# A nanobody against ribosomal protein uL11

The target was bacterial large ribosomal subunit protein uL11.

Target sequence: MAKKITRTMKIMAMGGAASPAKLGQKLGPYGIGAKFCQDFNAKTGDRRDELVPCVLTIYEDKTFEIVLKTSPVTYLLKKATGIEKGSSGKTAVAHISKDEVKKIAEYKLPDLNVDSLDAAIRSVEGTAKSMGIIVD

Starting nanobody, numbered sequentially along the chain: QVQLVESGGGLVQAGGSLRLSCGASGTDRKVNIFGWYRQASGKQRELVASIYIFGYTNYADSVKGRFTISRDNAKNTVYLQMNSLKPEDTAVYYCKASLGRDRSYYAYWGQGTQVTVSS

Predicted starting complex, target first:
Amino acid sequence: MAKKITRTMKIMAMGGAASPAKLGQKLGPYGIGAKFCQDFNAKTGDRRDELVPCVLTIYEDKTFEIVLKTSPVTYLLKKATGIEKGSSGKTAVAHISKDEVKKIAEYKLPDLNVDSLDAAIRSVEGTAKSMGIIVD
Amino acid sequence: QVQLVESGGGLVQAGGSLRLSCGASGTDRKVNIFGWYRQASGKQRELVASIYIFGYTNYADSVKGRFTISRDNAKNTVYLQMNSLKPEDTAVYYCKASLGRDRSYYAYWGQGTQVTVSS
């Protein structure tokens, strides 16, 4: 029989760098903070400097499962273009090729609720334009 | 079904170079993130380098400037060029590949290849 779920939540932490100090208020009530951080950091060591979303499912016996996701599109675009901030809305701050947008879309596709790469590309392009990134 | 095969390990003198390769088979999808890890005898496995499908890379501080990770997306293959090798680089090197499948993110590991750097 499936274990009874106590809670499902989303956690975001930098890859390899989840800490009980930062997550204690969220995870303290469930008694899993140290174990979560250990497991998350072991699984995300290759994703340092990436903001890693995960879906955490906690069971009544204090076991848990995590499902790792890709970073938000805004974060991926900053990494690909090298900018630290998006535009305040006045001028372009960076350029990205259509091929690079396609690569990001391929990375995001498993996490997106879309059924085509073309839809994922349009989503990434829209976010890039809202950040002041020119797609060319 | 996804299989990773490492190659290119061996014995080399300090100051020498090796190039590791790891090919992913059993999938039509491009690997989202490749990683190279290493484990020296009696030590924990540590990240050496990783590379995203869109070209972004991470390196351990101990290998920066000496090692270069690269990938060939058409072949679904990752490489690690290791220059200026030191005895401290002696370890089993493991390839890791991360892919999305059924809206979940899965990691696959190779069996490892030995790199030995003699002084």

All structures and binding effects here are computed rather than measured, and they may be mistaken.

## Trial 1: Position 53

We begin in the nanobody's CDR2, with I to L at position 53. The modelled interface deteriorated. I53 had rested against Y107, on a target helix, and the variant could not be placed reliably. Leucine is just as large and greasy but branches farther from the backbone, so shape probably mattered.

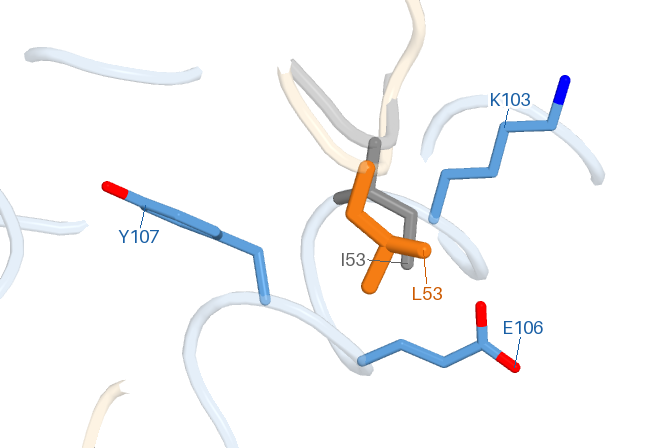
I to L at position 53 near target K103, E106 and Y107, with the old side chain gray, the new one orange and target residues blue. The close-ups each come from a single predicted structure, whose polar contacts are dashed; the text counts only contacts that most of the models share.

## Trial 2: Position 103

Next came R to S at position 103, in CDR3, and computed binding went down. The arginine had lain against the target's loop residue N113 and hydrogen-bonded to it. No dependable pose emerged with serine, which was presumably too short to reach that far.

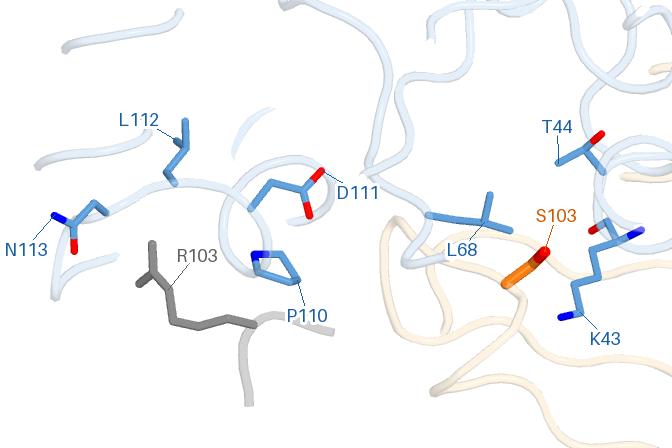
R to S at position 103, overlaid on the earlier pose, near target P110, L112 and N113.

## Trial 3: Positions 52 and 59

Y to I at position 52, together with Y to N at position 59, was predicted to be severely damaging. In CDR2, Y52 had touched the target's E50 and Y107 and hydrogen-bonded to E50, which isoleucine's side chain cannot do. Y59 had bonded to target R48 through its backbone. The variant's placement was uncertain, and we cannot divide the blame.

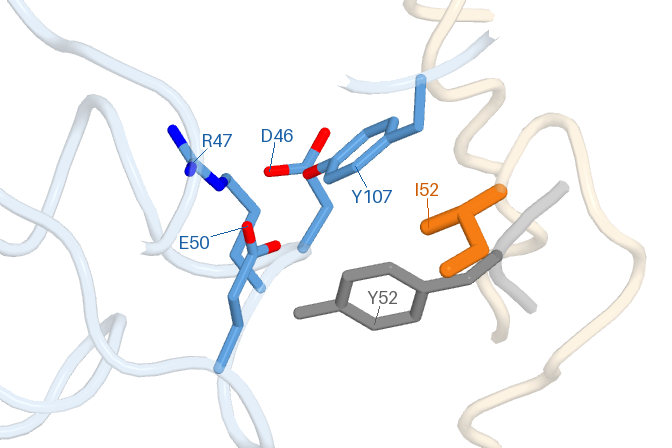
Y to I at position 52, near target R47, E50 and Y107.

## Trial 4: Position 52

What about Y to R at position 52, alone? Computed binding fell sharply. You might expect arginine to pair with the target's E50, but no convincing complex formed in the model. Perhaps the nearby target R47 made a positive charge unwelcome.

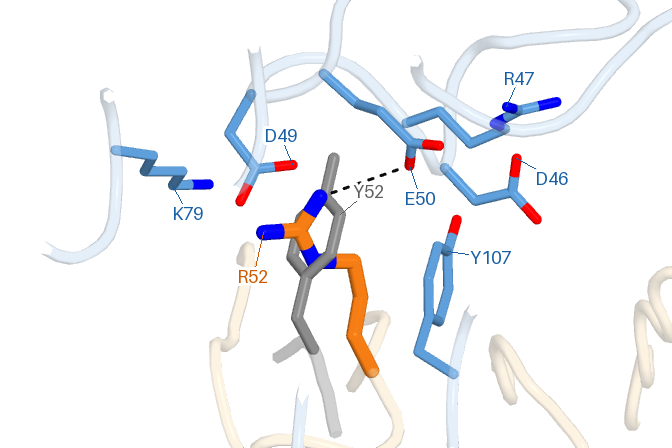
Y to R at position 52, near target R47, E50 and Y107.

## Trial 5: Position 33

In CDR1, I to Q at position 33 was expected to hurt badly. I33 had nestled against the target's R47 and Y107, and glutamine left the pose unresolved. A polar amide was probably a poor substitute for a compact hydrocarbon in that spot.

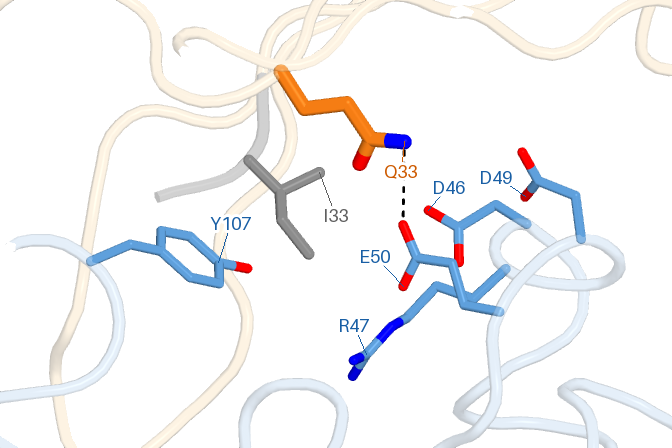
I to Q at position 33, near target D46, R47 and Y107.

## Trial 6: Positions 52 and 105

With Y to W at position 52 and Y to F at position 105, the modelled interface deteriorated greatly. Both positions stayed aromatic, but both lost a hydroxyl. Y52 had bonded to target E50, while Y105, in CDR3, had leaned on target R47 and L68. Tryptophan may have been too bulky, though without a trustworthy pose that remained a guess.

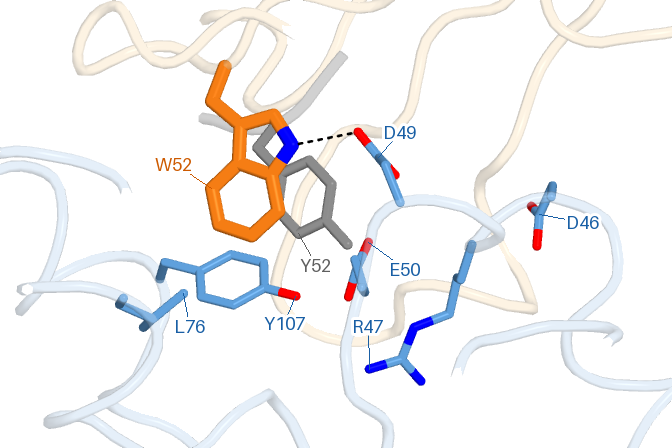
Y to W at position 52, near target R47, E50 and Y107.

## Trial 7: Positions 56 and 103

Y to R at position 56 and R to K at position 103 were together predicted to diminish binding greatly. Y56, in CDR2, had touched and hydrogen-bonded to K79 on a target helix, so arginine risked repulsion there. Lysine kept the charge of the nanobody's R103, but lacked the guanidinium group that may have suited target N113. The model settled on no clear arrangement.

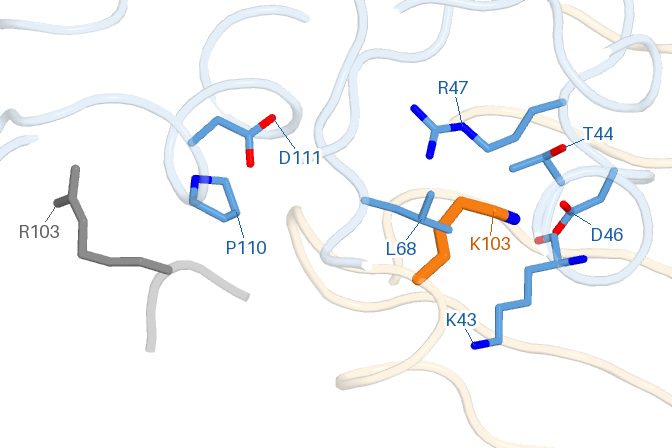
R to K at position 103, overlaid on the earlier pose, near target L68, P110 and D111.

## Trial 8: Position 105

Now consider Y to L at position 105. The modelled interface improved greatly, and this became the best design so far. Where tyrosine had lain against target R47 and L68, leucine packed against T70 and made a backbone-to-backbone hydrogen bond with L68.

Notice that this new bond used no side-chain atoms. The smaller residue plausibly let CDR3 settle against the edge of the target's strand. The gain came even though the nanobody's N58 lost its hydrogen bond to the backbone of target R48.

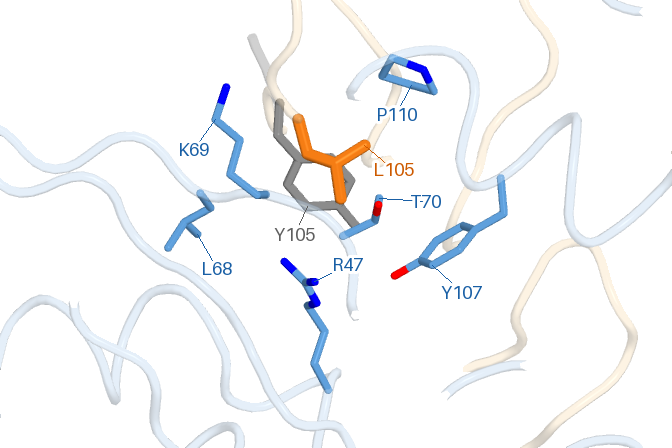
Y to L at position 105, near target R47, L68, K69 and T70.

## Trial 9: Position 53

With L105 in place, I to L at position 53 was tried again, and computed binding dropped steeply. Both side chains touched the same target residues, E106 and Y107, so the contacts did not explain the loss.

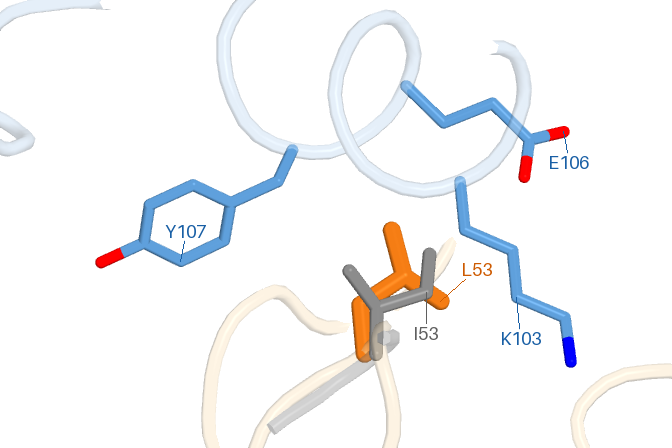
I to L at position 53, near target K103, E106 and Y107.

## Trial 10: Positions 56 and 103

Y to P at position 56, paired with R to Y at position 103, was expected to hurt severely. Y56 had rested on target K79. The nanobody's R103 now had hydrogen bonds to target N113 and the L112 backbone, plus one from its own backbone to K69. The variant could not be positioned with confidence. Proline may have strained CDR2, and tyrosine could hardly reproduce arginine's bonding.

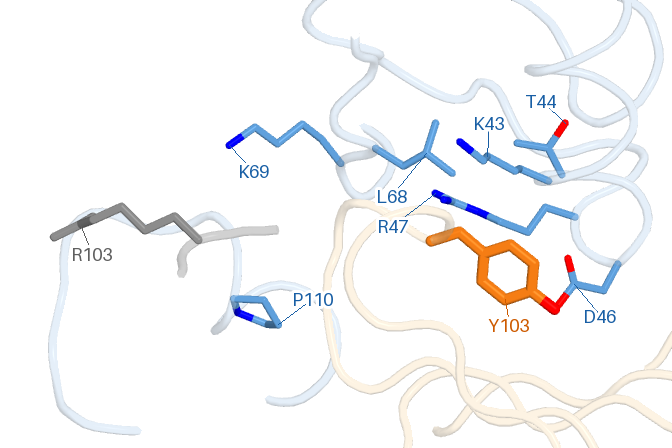
R to Y at position 103, overlaid on the earlier pose, near target L68, K69 and P110.

## Trial 11: Positions 52 and 56

Computed binding went far down with Y to S at position 52 and Y to F at position 56. Phenylalanine kept a ring that could lie against target K79, while serine was probably too short to take over the bond to target E50. That made serine the likelier suspect, but no reliable pose was available to check.

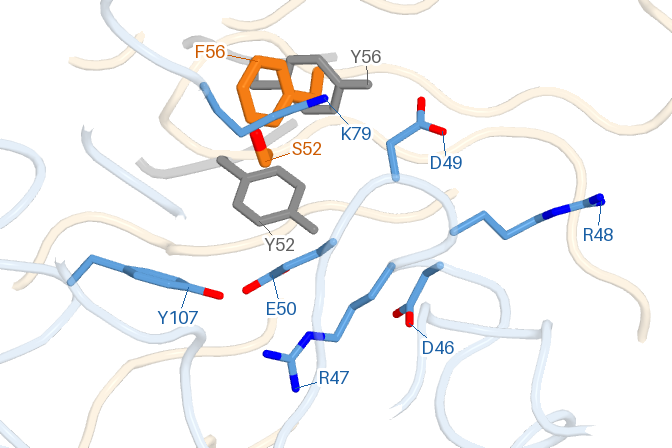
Y to S at position 52 and Y to F at position 56, near target E50, K79 and Y107.

## Trial 12: Positions 52 and 54

Y to S at position 52 returned, this time with F to L at position 54, and the pair was predicted to be highly damaging. F54, in CDR2, had covered the target's helical residues L76, K103, I104 and Y107. Shrinking both rings may have removed too much packing around Y107, although the binding geometry was left undetermined.

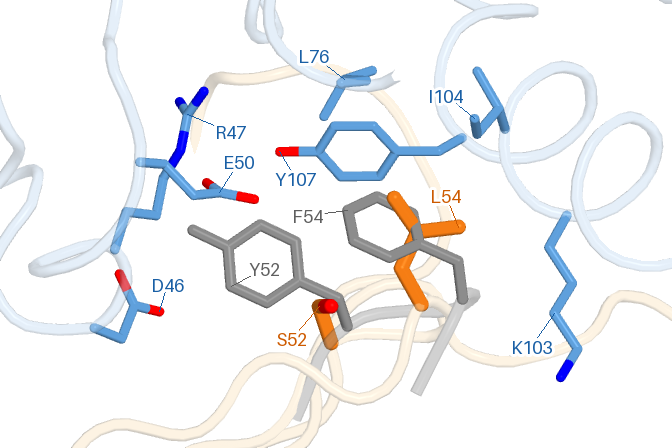
Y to S at position 52 and F to L at position 54, near target E50, L76, I104 and Y107.

## Trial 13: Positions 54 and 56

F to I at position 54 with Y to W at position 56 was predicted to boost binding, and both were carried into the best design so far. I54 kept only target K103 among phenylalanine's partners. W56, however, reached target L76 as well as K79. The larger ring may have covered surface that position 54 had vacated, though neither replacement was tested alone.

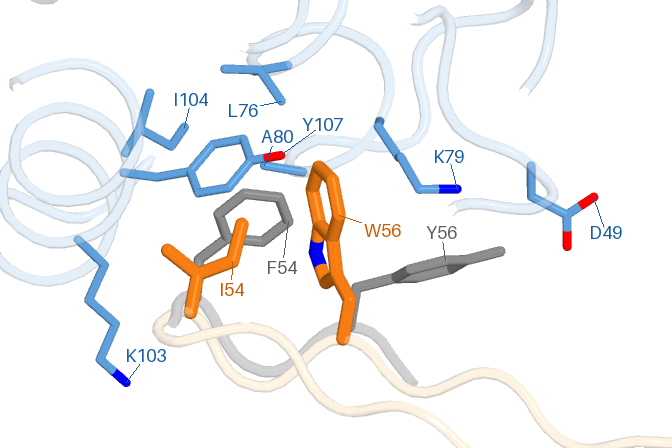
F to I at position 54 and Y to W at position 56, near target L76, K79 and K103.

## Trial 14: Positions 52 and 54

From there came Y to S at position 52 and I to F at position 54. The modelled interface deteriorated markedly. F54 recovered target L76, I104 and Y107, but S52 made no lasting contact where tyrosine had engaged target R47, E50 and Y107. Among other shifts, the nanobody's I33 gained target D46 and lost Y107. Restoring the ring evidently did not offset the losses, and it may also have crowded W56.

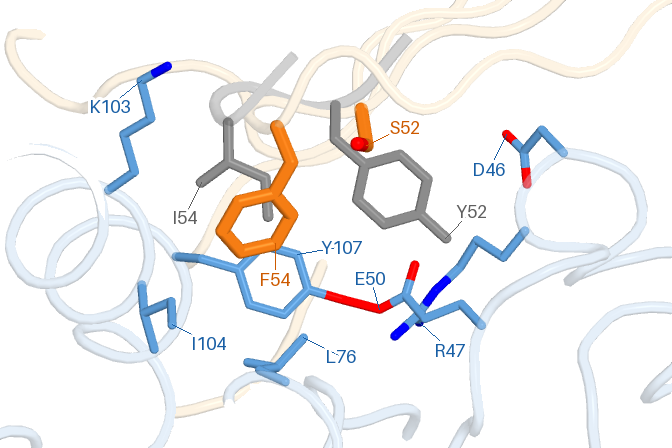
Y to S at position 52 and I to F at position 54, near target R47, E50, L76 and Y107.

## Trial 15: Positions 52, 53 and 104

Three replacements arrived together: Y to N at position 52, I to L at position 53, and S to A at position 104. The combination was predicted to be advantageous and became the best design so far.

N52 only grazed target E50 and Y107, so tyrosine's hydrogen bond was dispensable here. A104, in CDR3, made only faint contact, like the serine before it. The added contacts lay elsewhere: L53 touched target E106 as well as Y107, I54 gained target L76 and I104, and I33 gained target D46. The nanobody's K96 and L105 each gave up some packing.

Remember that L53 alone had twice been predicted to hurt. Its new neighbors may have let CDR2 sit differently, but no single replacement could claim the credit.

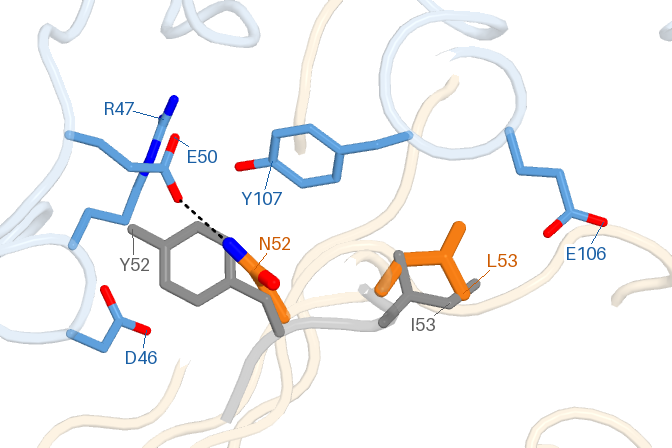
Y to N at position 52 and I to L at position 53, near target E50, E106 and Y107.

## Trial 16: Positions 52 and 59

N to D at position 52 with Y to P at position 59 was predicted to diminish binding drastically. N52 had only brushed target E50 and Y107, and Y59 no longer had a steady partner. No credible pose was found. Aspartate could have repelled E50, or proline could have disturbed the nanobody's backbone.

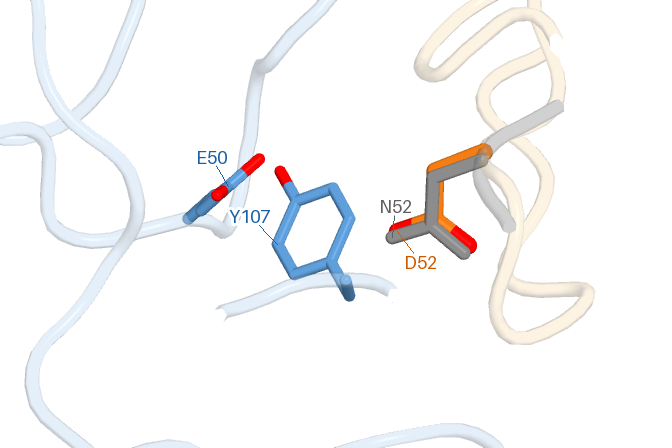
N to D at position 52, near target E50 and Y107.

## What uL11 asked of a binder

The best design overall came from trial 15 and carried N52, L53, I54, W56, A104 and L105. Its interface was modelled with confidence, and its computed binding was far above that of the starting nanobody.

Final sequence: QVQLVESGGGLVQAGGSLRLSCGASGTDRKVNIFGWYRQASGKQRELVASINLIGWTNYADSVKGRFTISRDNAKNTVYLQMNSLKPEDTAVYYCKASLGRDRALYAYWGQGTQVTVSS

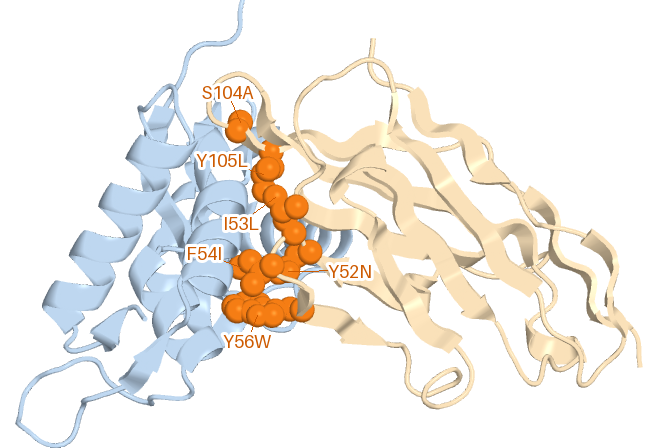
The final complex, with the target pale blue, the nanobody pale orange and side chains that differ from the start as orange spheres.

So what should you take away? The predictions favored hydrophobic cover over the target's helices: nanobody I33, L53 and I54 around Y107, with I54 and the broad ring of W56 sharing L76. In CDR3, they favored leucine over tyrosine at position 105, with its backbone bonded to target L68, and a long arginine at position 103 reaching target N113.

Polar anchors completed the modelled interface, although these were never varied. The nanobody's K96 and K30 formed salt bridges with target D46 and E106, while its S50 and N32 bonded to the backbones of target D46 and Y107, respectively.

The predictions argued against glutamine at nanobody position 33, serine at 103, and arginine at 52. Other changes at 52, and proline at 56 or 59, fared poorly in pairs, where blame was harder to assign. Above all, the predictions favored treating CDR2 as a unit: tyrosine at 52 and isoleucine at 53 gave way to asparagine and leucine only when they changed together, alongside A104 and with I54 and W56 already in place.